Student: What is the target, and where does the binder sit on it?

Tutor: It is an ABM domain-containing protein from Ciceribacter, possibly one domain of a longer chain. A nanobody covers a largely nonpolar helical stretch and the strand beside it. All structures and outcomes here are model predictions, with no assay behind them.

Student: The target sequence is: MEKAYELVVYDVADRESAIAARESIKAILSTFPGYLGWRTLAAADGSAKLADMVTWRSLDDAKSAAKKVESDPAFAPFMAHVAGINLMGHFSEV

The starting nanobody, numbered sequentially along its chain, is: QVQLQESGGGLVQAGGSLRLSCAASGSTIANYWVGWYRQAPGKQREFVAISSSGSTYYAGSVKGRFTISRDNAKNTVYLQMNSLEPEDTAVYYCNVMIDFEIYWGQGTQVTVSA

The predicted pose of the binder on its target:
């Protein structure tokens, strides 16, 4: 099965609050079919920009998870912090 | 192109009410995250309310006073603001997340006088 690496880079309203909100949804995301892991990052220059690398068992699992996140109310506390998406994409290891 | 236009702002006395509208064009907003945010002079933009299909979530400072709602037929989201306080004075913005892209309106001014 070919793993999918989901990369998201985004601006947040408040750096510290957004990091805390992201932590609050980790348990929920880990229950999604095909979830393998989540590397959580914040801009090294201290700006209000975060990044995620989420690893999925397959591209189909990653796409299904993305669709659920767009509607699942459990993500509302996190989505409230997101001000702009700079990058969202799925990648394979080469 | 997705565009959002806020309206309904104005001057109101403390204790009063206003209803803001956010009309969307270029895409339906049904089934997507839509939100209201505000920015007071000299402050960072802050979260007010967010809605997805079937759910709402509010900032603690507005909970019980503000209500987000939708009219999907008009492709419009609303913010009903009751029991307004001077601290609610700000430019109010709506946004929508469609396919992991966030679109912002240009804002509408709300001024609450003591």
């Amino acid at each position: 099965m070919e793993k999918a690496y989901e990369l998201v880079v985004y601006d947040v309203a408040d750096r510290e609050s957004a990091i805390a909100a992201r932590e609050s949804i980790k348990a929920i995301l880990s229950t999604f079919p095909g979830y393998l892991g989540w590397r959580t990052l914040a801009a090294a220059d201290g700006s209000a920009k975060l990044a995620d690398m989420v690893t999925w068992r397959s591209l189909d699992d990653a796409k299904s998870a993305a669709k659920k996140v767009e509607s699942d109310p459990a993500f509302a506390p996190f989505m409230a912090h997101v001000a702009g998406i700079n990058l969202m994409g799925h990648f394979s290891e080469v | 192109q997705v565009q959002l236009q806020e309206s309904g702002g104005g001057l109101v006395q403390a204790g009063g009410s206003l209803r803001l509208s956010c009309a969307a064009s270029g895409s339906t907003i049904a089934n997507y995250w839509v939100g209201w945010y505000r920015q007071a002079p000299g402050k960072q933009r802050e979260f007010v309310a967010i809605s997805s299909s079937g759910s709402t979530y509010y900032a603690g400072s507005v909970k019980g006073r503000f209500t987000i709602s939708r009219d999907n037929a008009k492709n419009t989201v609303y913010l009903q603001m009751n029991s307004l306080e001077p601290e609610d004075t700000a430019v109010y913005y709506c946004n929508v997340m469609i396919d992991f892209e966030i679109y912002w309106g240009q804002g509408t001014q709300v001024t609450v006088s003591a």

Each trial is compared with the template, the best design so far. We begin with M97E in the binder's CDR3, where methionine rests against target M79. What happens?

Tutor: The design is far less likely to bind, by the model, and has no reliable placement on the target. Burying a carboxylate beside nonpolar M79 is probably costly.

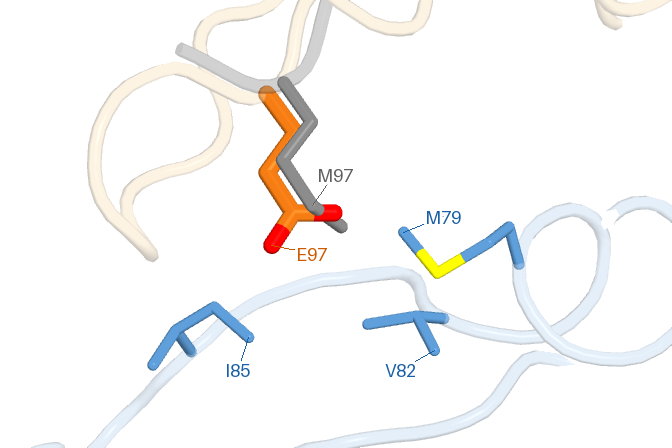
M97E beside target M79, V82 and I85, with the old side chain gray, the new one orange and target residues blue. Throughout, dashed lines are the polar contacts of just the one model drawn; the discussion ignores those that don't recur across predictions.

Student: What about Y32F+D99E? Y32 in CDR1 touches target E70, while D99 hydrogen-bonds to E70 through its backbone and holds a like charge nearby.

Tutor: It ranks about the same, so the template stays. F32 still touches E70, and E99 keeps the backbone bond. Neither contact appears to need the original side chain.

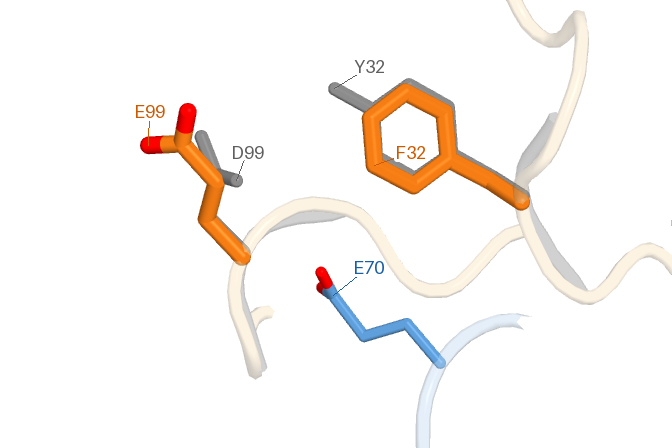
Y32F+D99E around target E70.

Student: F100 in CDR3 lies against target A66, E70 and M88. How does F100W fare?

Tutor: Predicted affinity is higher, and W100 enters the template. It keeps those neighbors, reaches V69, hydrogen-bonds to the backbone of A66 and uses its own backbone to bond with E70. The indole probably helps by offering both a broader surface and an NH donor.

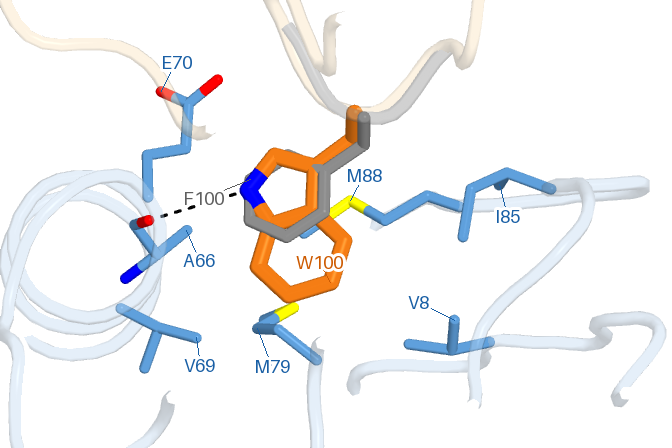
F100W among target A66, V69, E70 and M88.

Student: Next is N31L+Y57K. N31 only grazes target E70 and S71, while Y57 in CDR2 covers A76, P77 and A80.

Tutor: This ranks far worse. L31 makes no lasting contact, and K57 meets P73 instead of the tyrosine's patch. Binder W100 gains V8, but W33 loses F75 and S52 slips from S71. Losing a ring over nonpolar helix residues is the likelier cause, though the substitutions aren't separated.

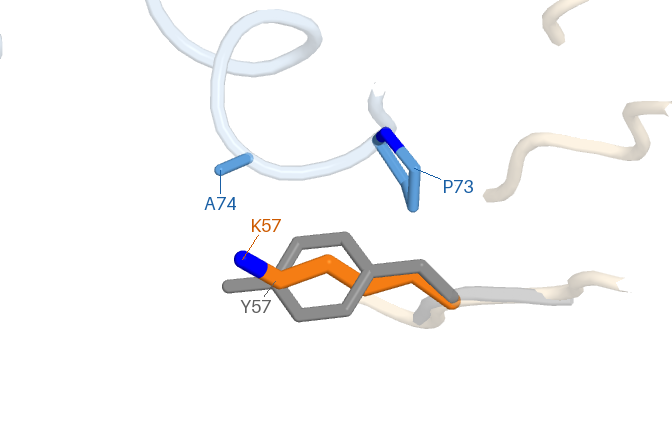
Y57K near target P73 and A74, with the old binder laid onto the new pose.

Student: And Y57D+W100F? That replaces the same tyrosine, plus the tryptophan bonded to target A66.

Tutor: The pair is predicted to destabilize the complex greatly, and the model cannot place the binder with confidence. We already know phenylalanine is less favored at 100. A short, charged aspartate facing the alanine and proline patch probably adds to the loss.

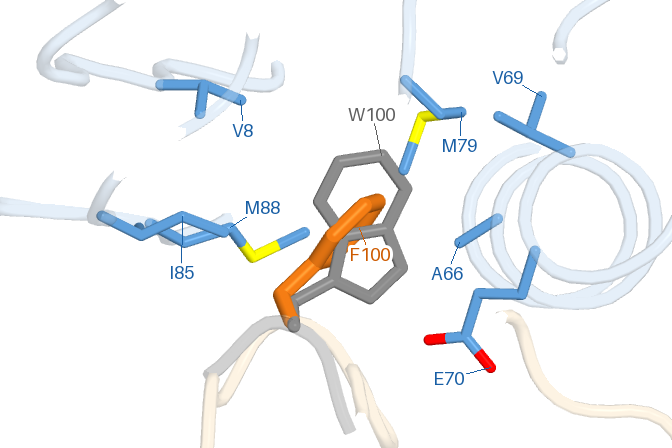
W100F among target A66, V69, E70 and M88.

Student: How about M97R+W100F? In this template M97 touches target E70 and M79, and W100 spans A66, V69, E70 and M88.

Tutor: Predicted affinity is far lower. R97 keeps its neighbors and forms a salt bridge with E70, but F100 touches only A66, I85 and M88. Binder S52 loses S71, and D99 loses its backbone bond to E70. The salt bridge evidently doesn't compensate, although arginine's own effect isn't isolated.

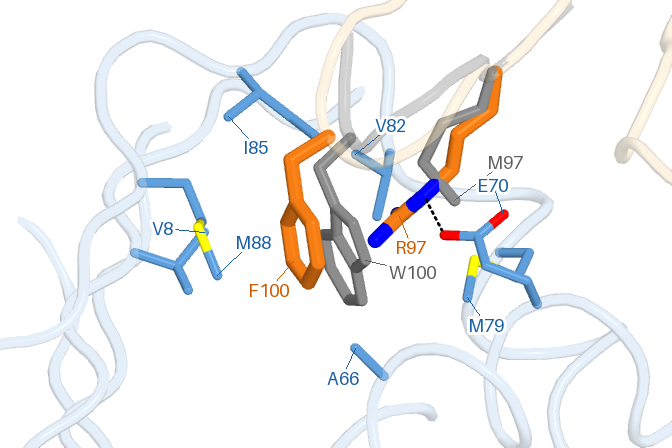
M97R+W100F near target A66, E70, M79 and M88.

Student: W33 in CDR1 hydrogen-bonds to the backbones of target V69 and E70, and contacts residues from E70 to M79, including F75 and A76. What does W33K do?

Tutor: By the model, binding becomes far less likely, and no dependable pose emerges. A flexible, charged lysine probably cannot replace a flat ring in this central, largely nonpolar spot.

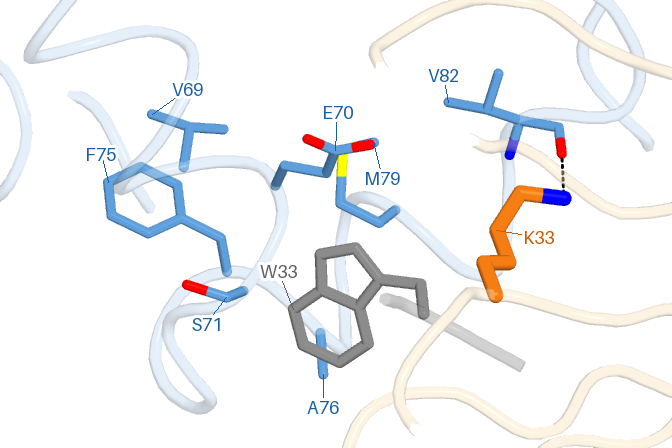
W33K beside target V69, E70, F75, A76 and M79.

Student: I50 in CDR2 touches target M79. What comes of I50L?

Tutor: Predicted affinity is essentially unchanged, so I50 stays. Leucine reaches A76 and A80 as well as M79, yet the wider contact brings no clear gain. Either aliphatic shape seems to fit.

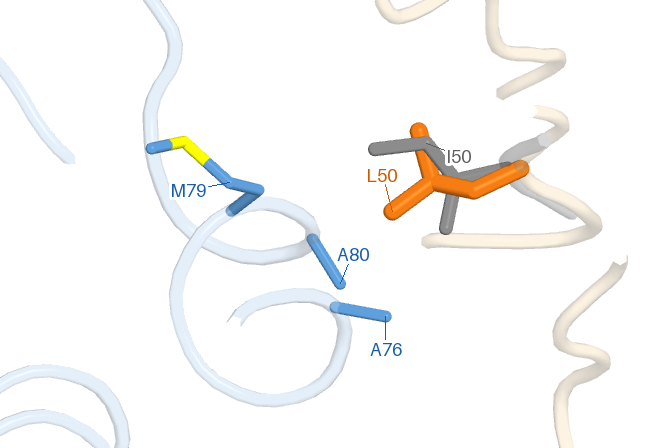
I50L next to target A76, M79 and A80.

Student: Then S55F+W100F. S55 in CDR2 sits against target P73, and W100 holds its place by A66 and V69.

Tutor: The design ranks far worse. F55 still meets only P73, F100 gives up V69 and the bond to A66, and binder S52 loses S71. The drop exceeds what position 100 alone suggests, so bulk at 55 may disturb CDR2.

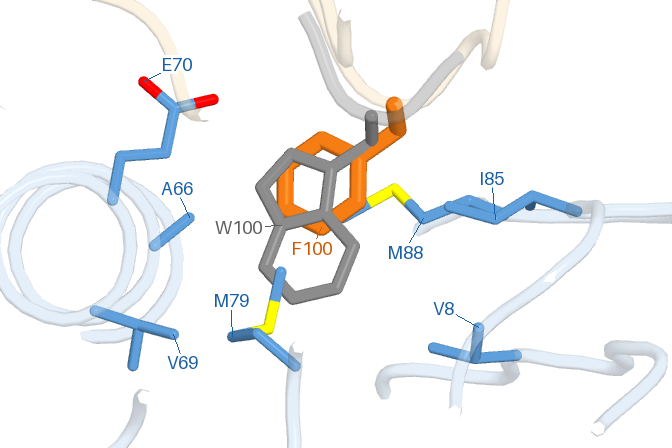
W100F near target A66, V69, I85 and M88.

Student: What if that serine beside target P73 changes alone, as S55D?

Tutor: That is predicted to destabilize the complex. D55 still touches P73, so the contacts don't explain it. Repulsion from the nearby acidic target residues is one possibility.

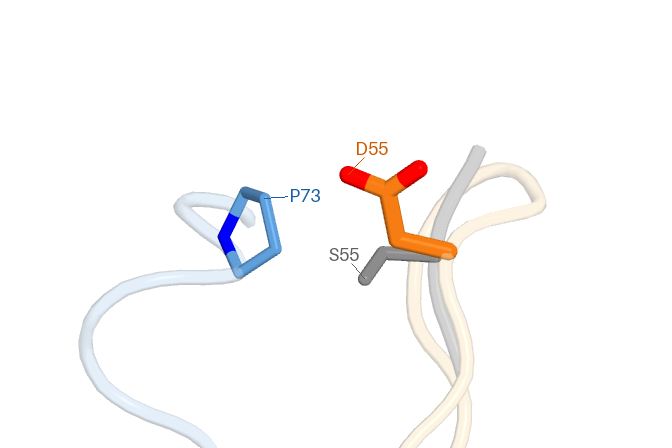
S55D beside target P73.

Student: I50Y+Y57H changes the binder's contact with target M79 and its cover over A76, P77 and A80. What is the result?

Tutor: Predicted affinity falls a long way, and the binder's position becomes uncertain. Tyrosine may crowd position 50, or the smaller, more polar histidine may cover the helix poorly. This trial cannot tell which.

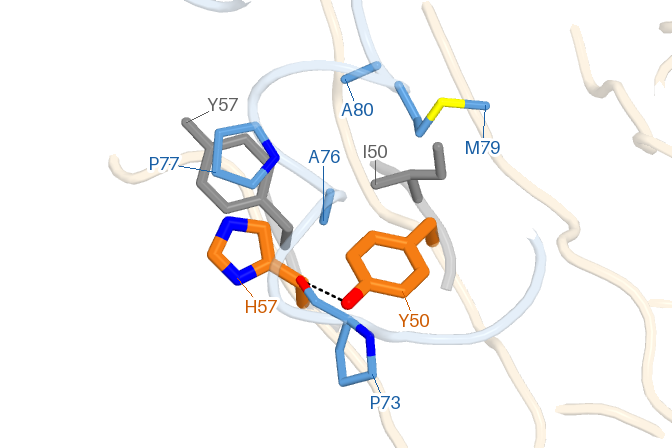
I50Y+Y57H along target P73, A76, P77, M79 and A80.

Student: Now W33F+S52L. W33 bonds to the backbones of target V69 and E70, and S52 in CDR2 bonds to that of S71.

Tutor: Together they are predicted to stabilize the complex, and both join the template. Those hydrogen bonds disappear, but F33 keeps E70, F75, A76 and M79, while L52 lies along S71, D72 and P73. Binder W100 also gains M79. Leucine may take over surface that the smaller ring vacates, though neither substitution can claim the credit alone.

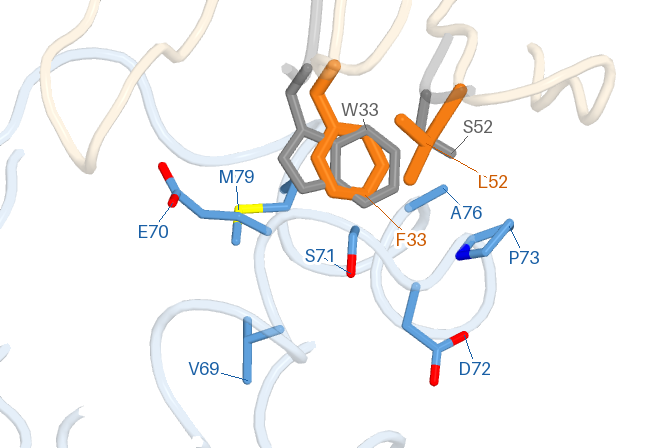
W33F+S52L around target E70, S71, D72, P73, A76 and M79.

Student: What about L52G+D99S? L52 lines target S71 to P73, and D99 has its backbone bond to E70.

Tutor: This one is less likely to bind, by the model. G52 has no stable contact, even as binder F33 picks up S71 and I50 picks up A76. S99 keeps the backbone bond, so the missing leucine is the more plausible cause.

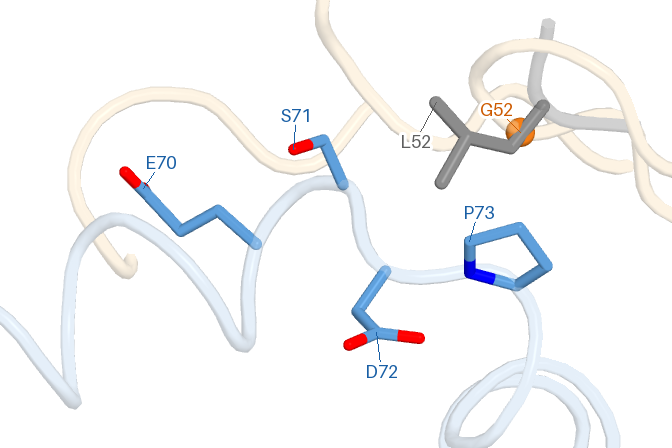
L52G beside target E70, S71, D72 and P73.

Student: Y57 still covers target A76, P77 and A80. How does Y57P do?

Tutor: It ranks far worse. P57 retains only A76, and binder F33 gaining P73 doesn't make up for that. Proline lacks the tyrosine's reach and may distort the backbone too. With this substitution made alone, the case for tyrosine here is firmer.

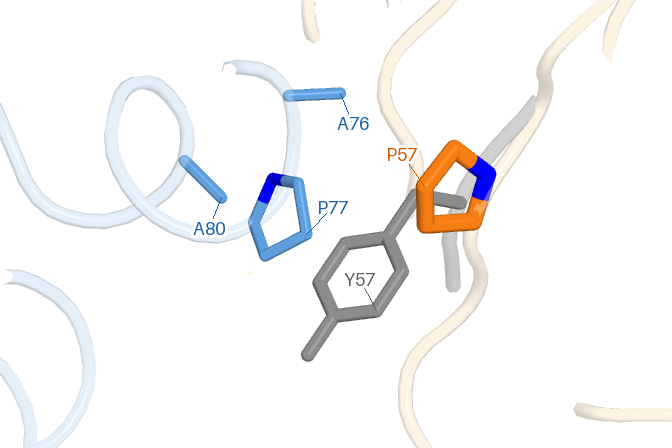
Y57P facing target A76, P77 and A80.

Student: Next is M97F+I102V, both in CDR3. M97 now touches target M79 and I85, and I102 runs along V82, A83, G84 and I85.

Tutor: Predicted affinity rises, and both are carried forward. F97 contacts E70, M79 and I85, while V102 keeps just A83 and G84. Binder F33 gains P73, and W100 trades E70 and M79 for V8. The ring may fill the space between helix and strand, with valine making room, but their effects aren't separated.

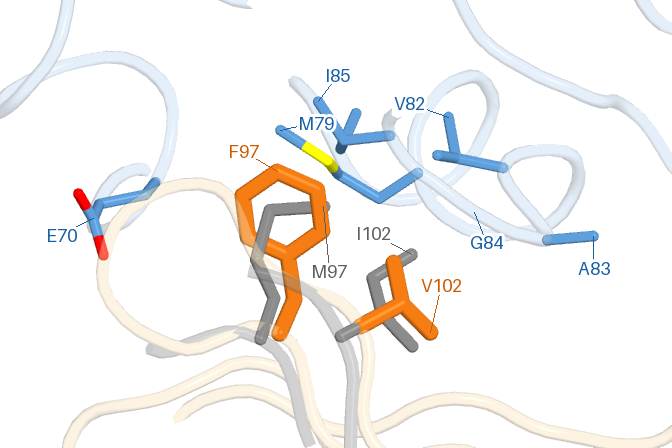
M97F+I102V among target E70, M79, V82, A83, G84 and I85.

Student: Binder E101 only brushes target I85. What does E101Q change?

Tutor: The ranking hardly moves, and E101 stays. Glutamine is just as marginal at I85, so charge here seems to matter little.

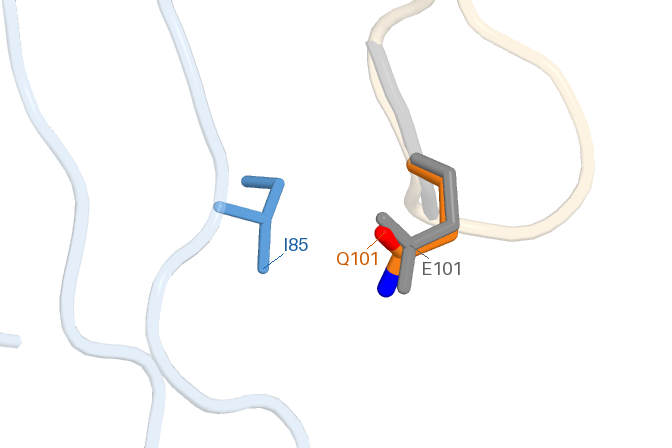
E101Q near target I85.

Student: And A30E+D99R? A30 in CDR1 makes no regular contact, while D99 still bonds through its backbone to the similarly charged target E70.

Tutor: The design is about as likely to bind, by the model, so the template holds. E30 stays out of contact, and R99 keeps the backbone bond without forming a salt bridge. That fits position 99 contributing mainly through its main chain.

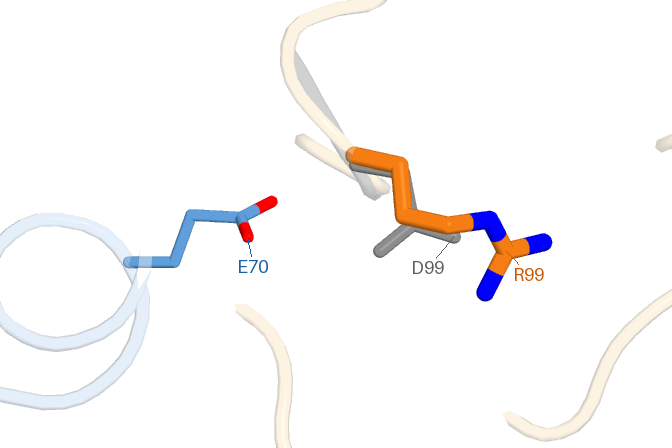
D99R beside target E70.

Student: W100 now contacts target V8, A66, V69 and M88, and bonds to the backbone of A66. What about W100N?

Tutor: It is predicted to destabilize the complex severely. N100 touches M88 and bonds to E70 through its backbone, but loses V8, A66 and V69. Asparagine can donate a hydrogen bond, yet is probably too small and polar for this patch.

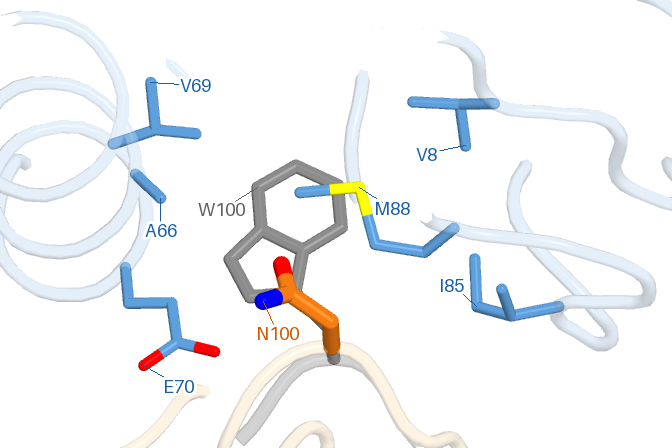
W100N among target V8, A66, V69, E70 and M88.

Student: Which design comes out best overall?

Tutor: The one carrying W33F+S52L+M97F+F100W+I102V, which ranks far better than the start and has a confidently predicted interface. Its sequence is: QVQLQESGGGLVQAGGSLRLSCAASGSTIANYFVGWYRQAPGKQREFVAISLSGSTYYAGSVKGRFTISRDNAKNTVYLQMNSLEPEDTAVYYCNVFIDWEVYWGQGTQVTVSA

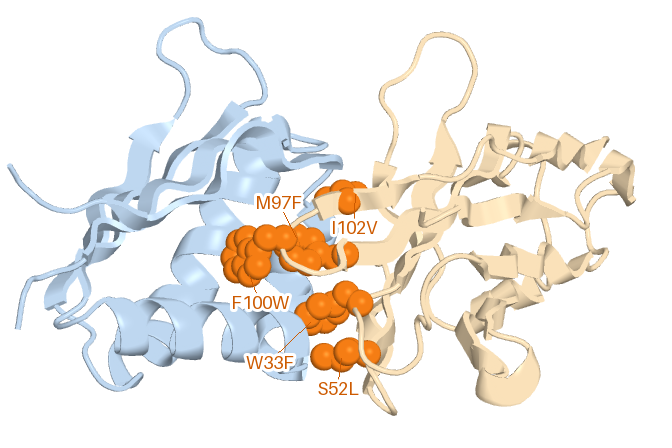
The final complex, with the target pale blue, the binder pale orange and side chains that differ from the start as orange spheres.

Student: So what does this target want from a binder?

Tutor: The predictions favor aromatic and aliphatic cover of its nonpolar surface. The clearest cases are binder W100, over target V8, A66, V69 and M88 with a hydrogen bond to A66, and Y57, over A76, P77 and A80. Around target M79, they favor rings at binder 33 and 97, and isoleucine or leucine at 50. F33 is supported together with L52 along target S71 to P73, and F97 together with V102 on the strand. Framework Y37 and W104 bond to the backbones of target A80 and A83, though neither is varied.

Binder positions 99 and 101 appear tolerant, and the salt bridge seen with target E70 brings no rescue. The predictions argue against charge at binder 33, 57 or 97, against shrinking 57 or 100, probably against stripping the side chain from 52, and against aspartate, or possibly a bulky ring, in place of S55.